A binder for this MerR family transcriptional regulator from Liquorilactobacillus faces a mixed surface: aromatic and aliphatic side chains lie among charged ones, so covering the greasy groups must be weighed against stripping water from their neighbours.

Target: MTDEKFSLKADLVIGIGDLSKLTGVSTRQLRYWEKKGYLETPVTEKNVTRKYEFEAFYKVRAIKKYLDEGFTLGKAVERADQRKKQVMICKQFVIGNFIDVLVEDEEKLYGKIDMGYLDEVKSQHLYGIVDEKGTRFKLEID

Starting binder, 73 residues: SEEIKKEGKKFLKERAEEFLMAAIYSKLMGDKEEKKKLLDYLYKEFKKQLKEKFGKNADELIKELKEIYKAFQ

Computed backbone of the complex, before any changes:
Amino acid sequence: MTDEKFSLKADLVIGIGDLSKLTGVSTRQLRYWEKKGYLETPVTEKNVTRKYEFEAFYKVRAIKKYLDEGFTLGKAVERADQRKKQVMICKQFVIGNFIDVLVEDEEKLYGKIDMGYLDEVKSQHLYGIVDEKGTRFKLEID
Amino acid sequence: SEEIKKEGKKFLKERAEEFLMAAIYSKLMGDKEEKKKLLDYLYKEFKKQLKEKFGKNADELIKELKEIYKAFQ
């Protein structure tokens, strides 16, 4: 139900101090980026401490990474926005294909992730494998 | 009670999705070293939220949260 995702986003915020500590970007820089329109408007009800939706962490960290690579602030923001779109696509894919998880070793946490069928006649069943050799895909033909 | 267990499972599912988001982000950005910092922050925050929402009933849920958190390490 859509209300579940909406409730999660409403419950997960990050204060400007924690955001600064996690990303290595000073609070002064964060406020500047906010004023420039590079960060979303803070979620604040009390007029006391700036709080952002937690998604701001991902954008701030990306901006800092591109600045460290030598991009100007404007270019770094542009690239961070592009990366955000890429991450959202990956998230949608994973959530949309995480049908079930089959536990094969409870102590070592090995198992298979049912990722569904690749074809409409359901003859090609894709799994994600997690075992002692690591992670990989496996296609099972019915 | 059954109502508390049902609410607890819903809470944990929603937070597990954020651990997944953190893992995806870390992989795509090549931020392997920052992944631990991010997961640790989320675990601490979610544990705080569990205590605030469920009070004395949070202990079992925190144990489950810890197992989910370990799975994303």

Every structure and binding effect here is predicted by computer, with nothing measured. Each step changes the best binder so far, called the incumbent.

Step 1. Binder L20, in helix 1, touches target V94, and binder F46, in helix 2, touches target L12. Where does L20E+F46A stand against the starting design?

Result: Far behind in predicted binding, with no reliable placement on the target. Losing hydrophobic contact from both helices is a plausible cause, though either change could dominate.

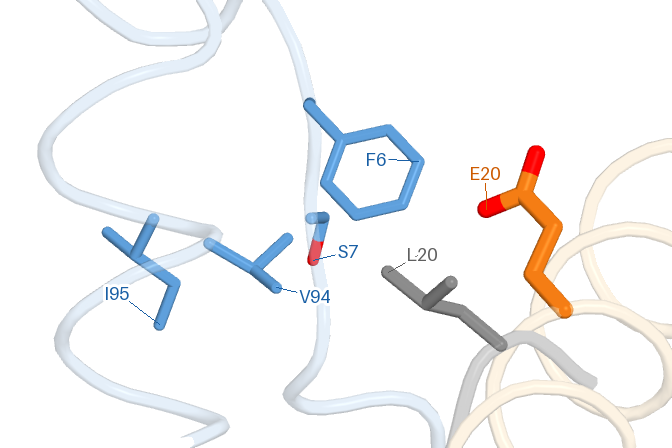
L20E near target V94 and I95, with the old side chain gray, the new one orange and target residues blue. These views use one predicted model apiece and draw its polar contacts as dashes; the text follows the consensus of the predictions, so the two can differ.

Step 2. Binder M21, in helix 1, lies against target Y58, V87, M88 and K91. Is it true that M21Y would impair recognition?

Result: Not true; predicted recognition improves, and M21Y is kept. The tyrosine meets target Y58, V87 and K91, while binder L20 gains target I95 and binder A22 gains target Y58. The ring may seat this stretch of helix better.

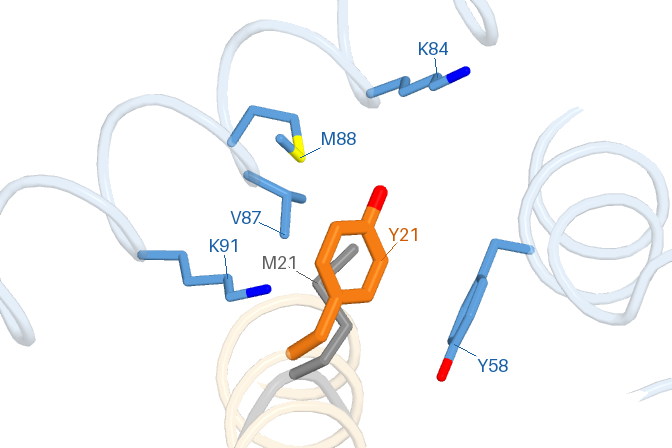
M21Y among target Y58, V87, M88 and K91.

Step 3. Binder A22, in helix 1, now rests on target Y58. Which way does A22E move binding?

Result: Steeply downward in the prediction, which finds no dependable complex. A longer, charged side chain probably fits poorly so close to the target ring.

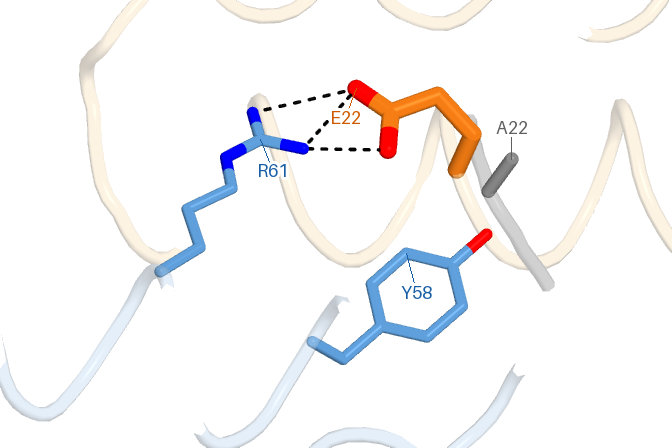
A22E beside target Y58 and R61.

Step 4. Binder I24, in helix 1, touches target V87, C90 and K91. Binder Y41, in helix 2, covers target I14, L22 and F54 and hydrogen-bonds to target D18. How does I24F+Y41M compare with the incumbent?

Result: Far behind, with no trustworthy bound arrangement predicted. Crowding at binder position 24 or loss of the ring at 41 could be responsible.

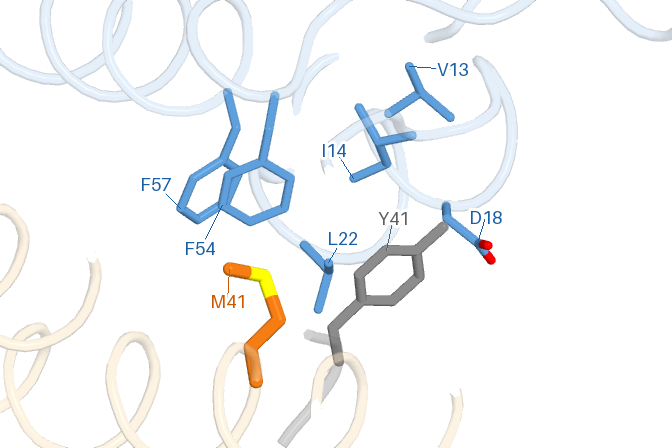
Y41M near target I14, D18, L22 and F54.

Step 5. In helix 1, binder R15 touches target L8, and binder I24 still meets target V87, C90 and K91. Would R15E+I24M impair recognition?

Result: Yes, predicted recognition suffers. The glutamate makes no lasting contact, and the methionine trades target V87 for V94. Binder E18 also loses target L8, and binder L20 loses target I95. Either change may have loosened the packing.

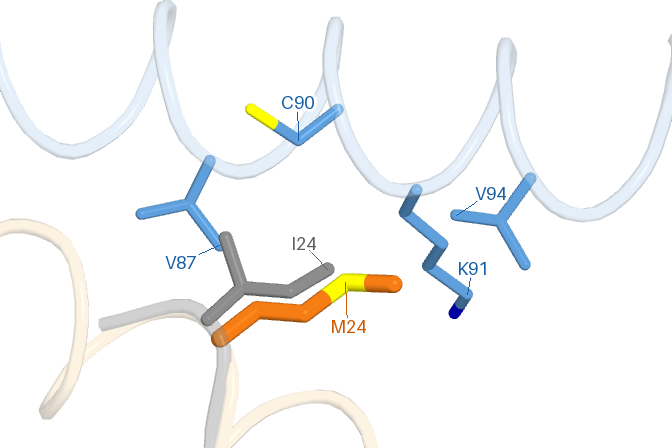
I24M among target V87, C90, K91 and V94.

Step 6. In helix 1, binder R15 and E18 touch target L8; the glutamate also meets target L12 and hydrogen-bonds to target Y58. Binder L38, in helix 2, faces target F54, F57 and Y58. In which direction does R15L+E18Y+L38E shift binding?

Result: Sharply downward, as modelled. Binder L15 has no stable partner, and binder Y18 touches target L12 and F54. Binder E38 hydrogen-bonds to target Y58 and forms a salt bridge with target R61, yet remains among the aromatic rings. Burying that charge may cost more than the bonds repay, although it is not tested alone.

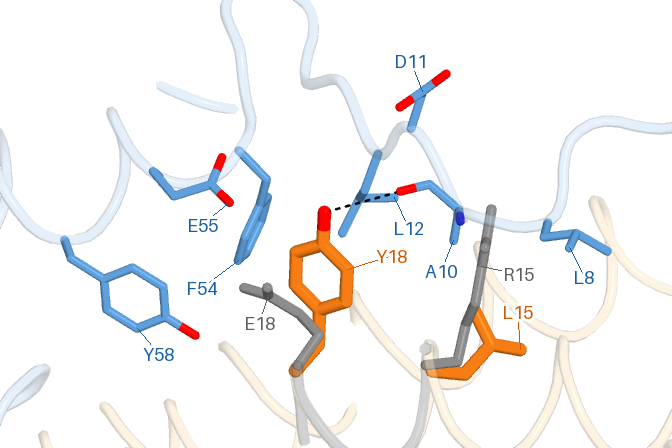
E18Y+R15L near target L8, L12, F54 and Y58.

Step 7. Binder M29, in helix 1, contacts target A62, K65 and R83, with a backbone hydrogen bond to that lysine. Where does M29E stand?

Result: Behind the incumbent in predicted binding. The glutamate forms salt bridges with target K65 and R83, but methionine's packing is gone, and binder E18, A22 and Y25 each lose an interaction with target Y58. Nonpolar contact seems more useful here than charge pairing.

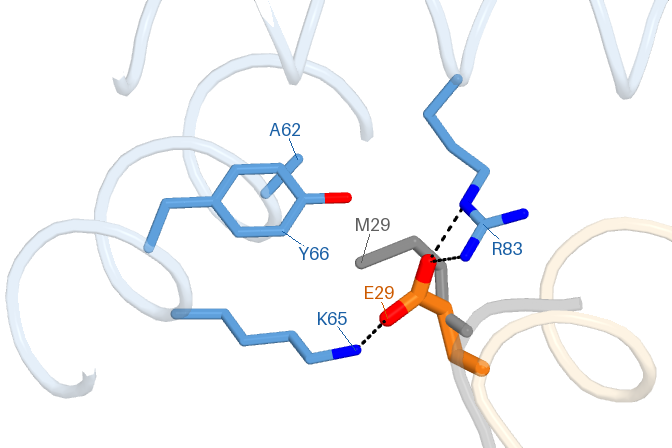
M29E near target A62, K65, Y66 and R83.

Step 8. Binder L42, in helix 2, leans on target F54. True or false: L42F would impair recognition?

Result: True, according to the prediction. The phenylalanine adds target L12, but binder E18 loses target L8 and its hydrogen bond to target Y58, which binder A22 also leaves. The larger side chain may nudge helix 1 out of place.

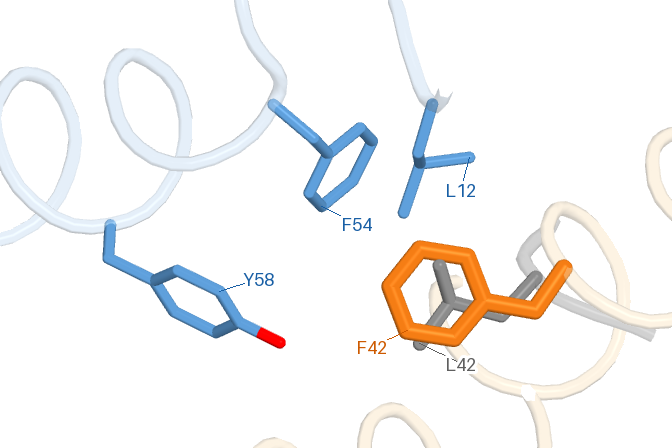
L42F beside target L12, F54 and Y58.

Step 9. Binder L38, in helix 2, sits against target F54, F57 and Y58. Which way does binding go with L38A?

Result: Upward; predicted binding improves, and L38A joins the incumbent. Alanine reaches the same rings. Binder Y21 gains a hydrogen bond to target E55 and binder Y25 reaches target R83, although hydrogen bonds to target Y58 are lost. A smaller side chain probably lets the helices settle differently.

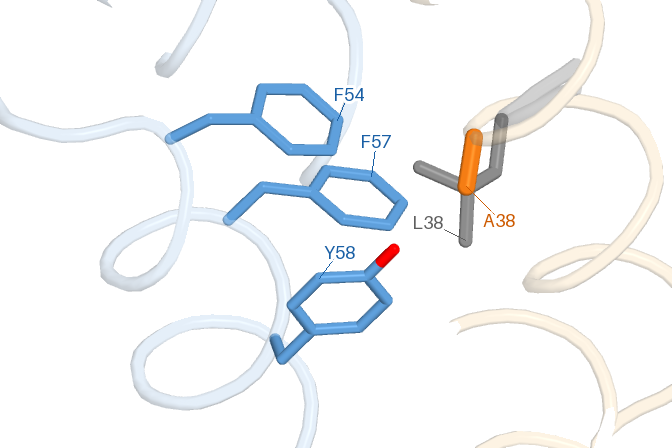
L38A facing target F54, F57 and Y58.

Step 10. In helix 2, binder E34 touches target F57, Y58 and R61. Binder Y41 covers target I14, D18, L22 and F54, now hydrogen-bonding to the backbone of target V13. Where does E34L+Y41F place?

Result: Ahead in predicted binding, and both changes carry forward. Each keeps its packing partners, while the hydrogen bond goes with the hydroxyl. Leucine plausibly suits aromatic neighbours better than glutamate does, but this step cannot divide the credit.

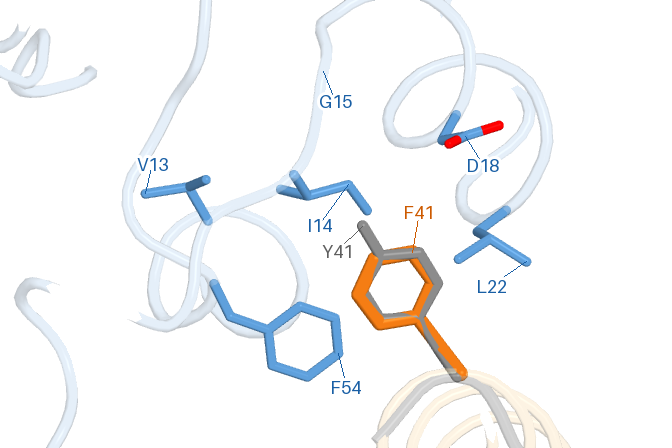
Y41F near target V13, I14, D18, L22 and F54.

Step 11. In helix 1, binder E7 has no stable target partner, and binder E18 only grazes target L12, Y58 and K91. Would E7L+E18D impair recognition?

Result: No; predicted recognition holds about steady, and the incumbent stays. The leucine reaches target F6 and L8, and the aspartate meets target L12. Binder K10 and F11 gain contacts while binder R15 and L20 lose some, so the effects may cancel.

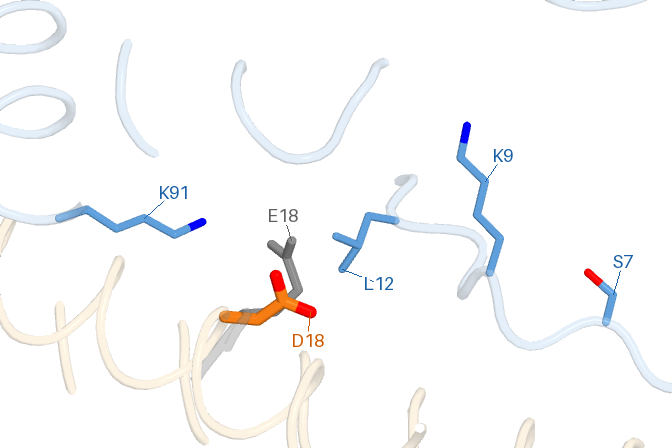
E18D near target L12 and K91.

Step 12. Binder A22 presents its methyl group to target Y58. In which direction, if any, does A22G move binding?

Result: No clear movement is predicted, so alanine stays. Glycine just brushes target Y58, and binder R15 loses target L8. The methyl group apparently contributes little.

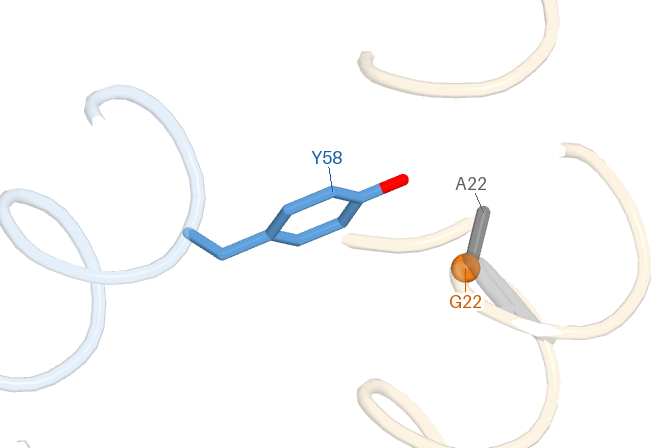
A22G beside target Y58.

Step 13. Binder K32 and K44, in helix 2, make no sustained contact with the target. Where does K32E+K44R stand?

Result: About level in predicted binding, and neither change is kept. The new side chains also stay clear of the target, which probably explains why even a charge reversal is tolerated.

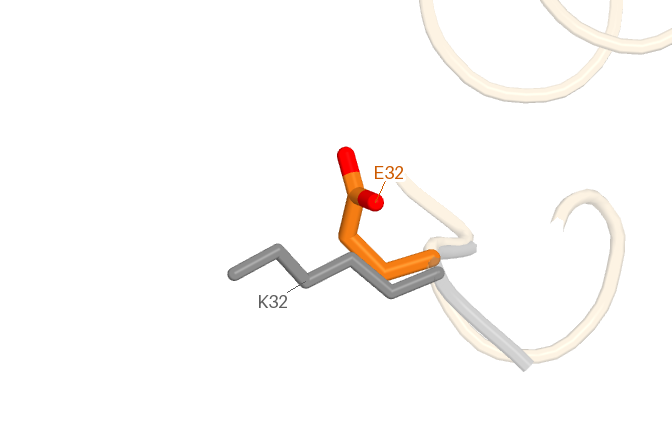
K32E, with no target residue near enough to draw.

Step 14. Binder A22, in helix 1, touches target Y58, while binder E45, in helix 2, lacks a regular partner. Is it true that A22L+E45W would impair recognition?

Result: True, and the predicted loss is large. The leucine still meets target Y58, and the tryptophan finds target L12 and V13. However, binder Y21 loses target E55 and binder Y25 loses target R83, suggesting that added bulk displaces helix 1.

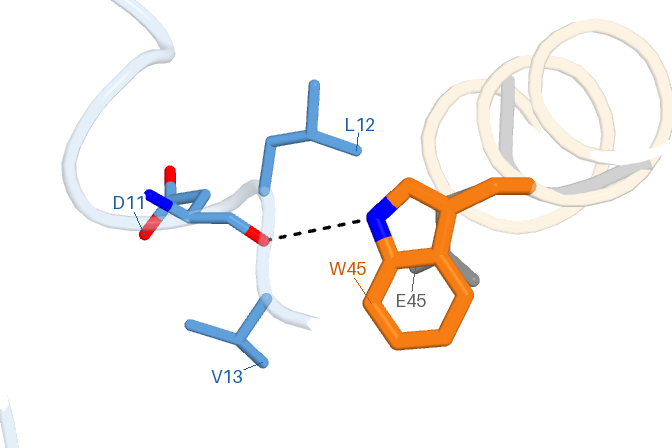
E45W near target D11, L12 and V13.

Step 15. Starting again with binder A22 against target Y58, which way does A22L alone move binding?

Result: Downward; predicted binding deteriorates. Leucine keeps the ring contact, but the same links to target E55 and R83 disappear. With glycine tolerated and glutamate harmful, binder position 22 appears short of room. The milder loss here suggests that E45W adds its own penalty alongside A22L.

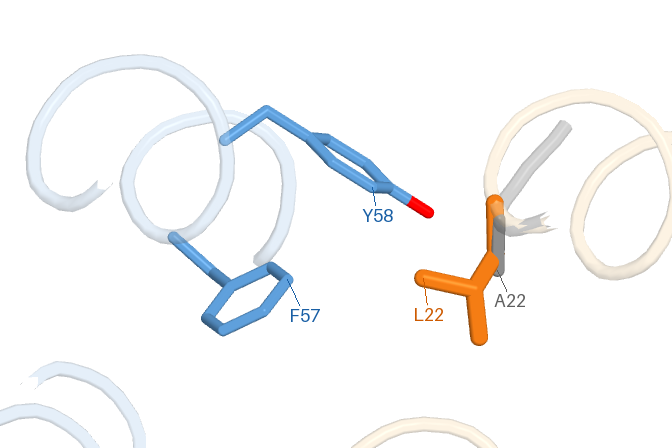
A22L beside target F57 and Y58.

Step 16. Binder K6 and K27, in helix 1, have no lasting target contacts. Binder K37, in helix 2, touches target L22, F57 and the likewise positive R61. How does K6R+K27Y+K37L compare with the incumbent?

Result: Ahead in predicted binding, and all three changes are kept. Binder R6 and Y27 remain off the interface, while the leucine retains target L22 and F57. Relief of charge repulsion is the likeliest explanation, though K37L is not isolated.

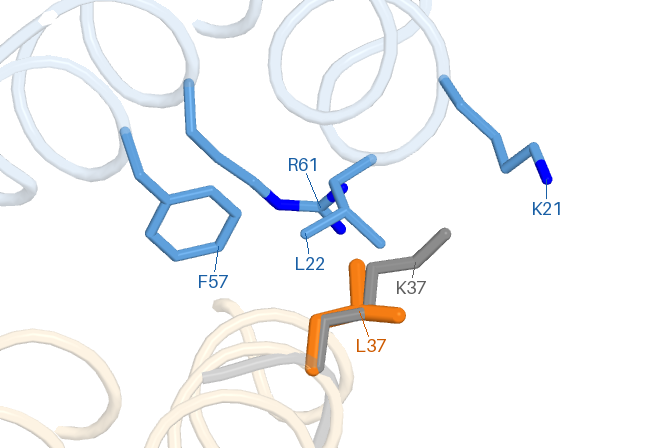
K37L near target L22, F57 and R61.

Step 17. In helix 2, binder F41 now touches target I14 and F54, and binder E52 has no stable partner. Would F41Y+E52S impair recognition?

Result: No; predicted recognition is about unchanged, and the incumbent remains. Tyrosine regains target D18, L22 and the backbone hydrogen bond to target V13, while the serine stays unengaged. The hydroxyl may only repay the cost of shedding its water.

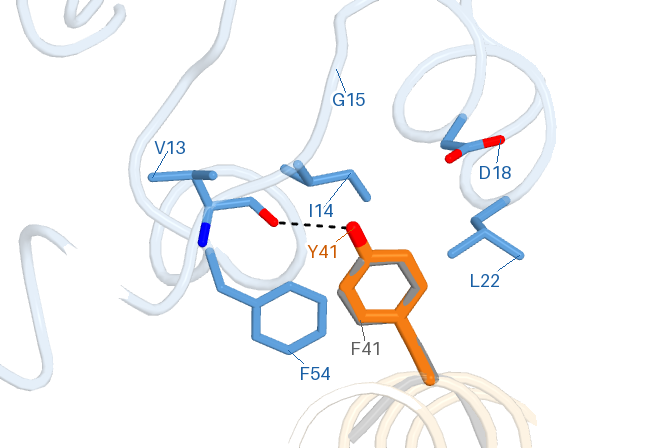
F41Y near target V13, I14, D18, L22 and F54.

Step 18. In helix 1, binder Y21 hydrogen-bonds to target E55 and touches target Y58, V87, M88 and K91. Binder L28 meets target R83, Q86 and V87, and binder M29 meets target A62, K65, Y66 and R83. Which way does Y21R+L28D+M29L shift binding?

Result: Downward in the prediction. The arginine pairs with target E55 and the aspartate with target R83, while the leucine keeps methionine's partners except target Y66. Yet the arginine gives up much of the ring's packing and approaches positive target K91. Those costs may outweigh the salt bridges, though the changes cannot be separated.

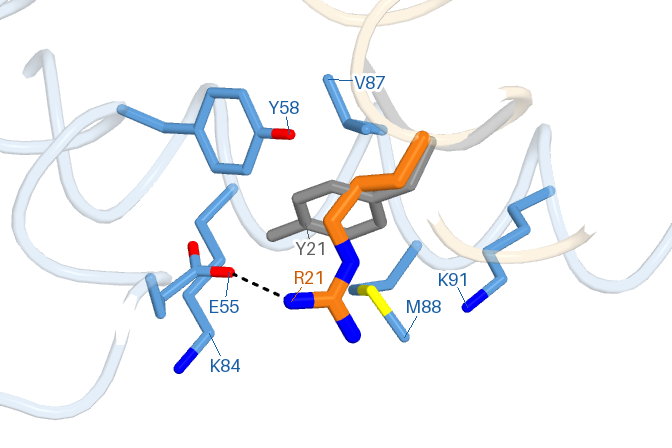
Y21R among target E55, Y58, V87 and K91.

Step 19. Binder Y25, in helix 1, contacts target Y58, R83, K84 and V87. In helix 2, binder A38 faces target F54, F57 and Y58, and binder F41 touches target I14 and F54. Where does Y25D+A38M+F41Y stand?

Result: Far behind, with no credible complex predicted. Since tyrosine is tolerated at binder position 41, suspicion falls on exchanging a packed ring for a charge at 25, restoring bulk at 38, or both.

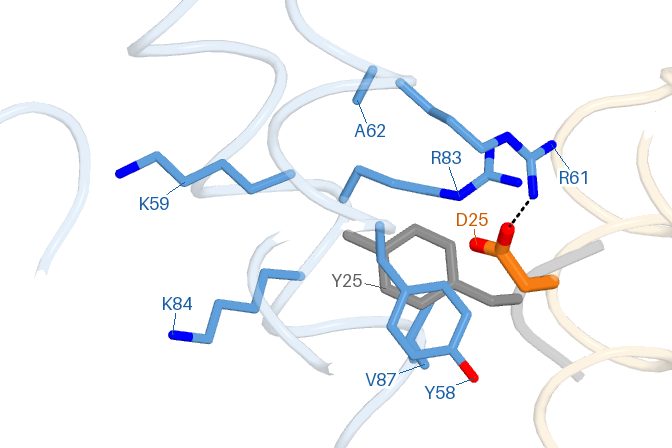
Y25D near target Y58, R83, K84 and V87.

The best design comes from step 16 and carries K6R+M21Y+K27Y+E34L+K37L+L38A+Y41F. Its interface is confidently modelled, and its predicted binding is far better than that of the start.

Final binder: SEEIKREGKKFLKERAEEFLYAAIYSYLMGDKELKKLALDFLYKEFKKQLKEKFGKNADELIKELKEIYKAFQ

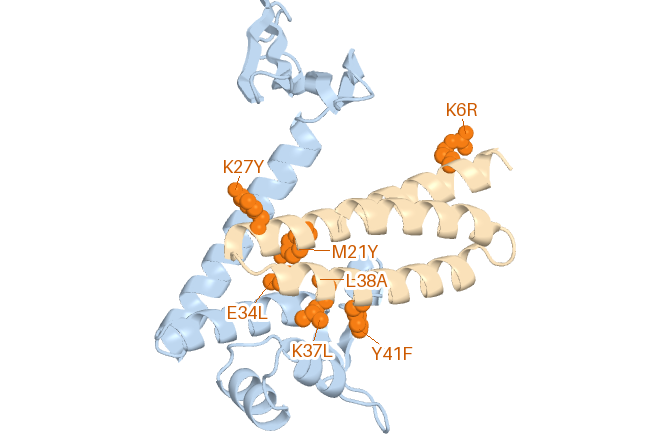
The final complex, with the target pale blue, the binder pale orange and side chains that differ from the start as orange spheres.

The predictions favor a largely nonpolar face built from two helices. On binder helix 1, tyrosine is preferred to methionine at 21, where it spans target E55, Y58, V87 and K91. Binder L20, I24, Y25, L28 and M29 extend the packing along target R83 to I95 and toward target A62 and K65, although only M29 among these is tested alone.

On binder helix 2, the predictions favor alanine at 38, facing target F54, F57 and Y58, and leucine over phenylalanine at 42. Combined changes support leucines at binder positions 34 and 37 and an aromatic ring at 41, whose hydroxyl seems optional. Binder D31 and E33 complement the charge of target R61.

The predictions argue for keeping binder positions 22 and 38 small and, more tentatively, for avoiding positive charge beside target R61 or K91. Above all, they disfavor replacing well-packed nonpolar or aromatic side chains with charged ones, even where a salt bridge can form.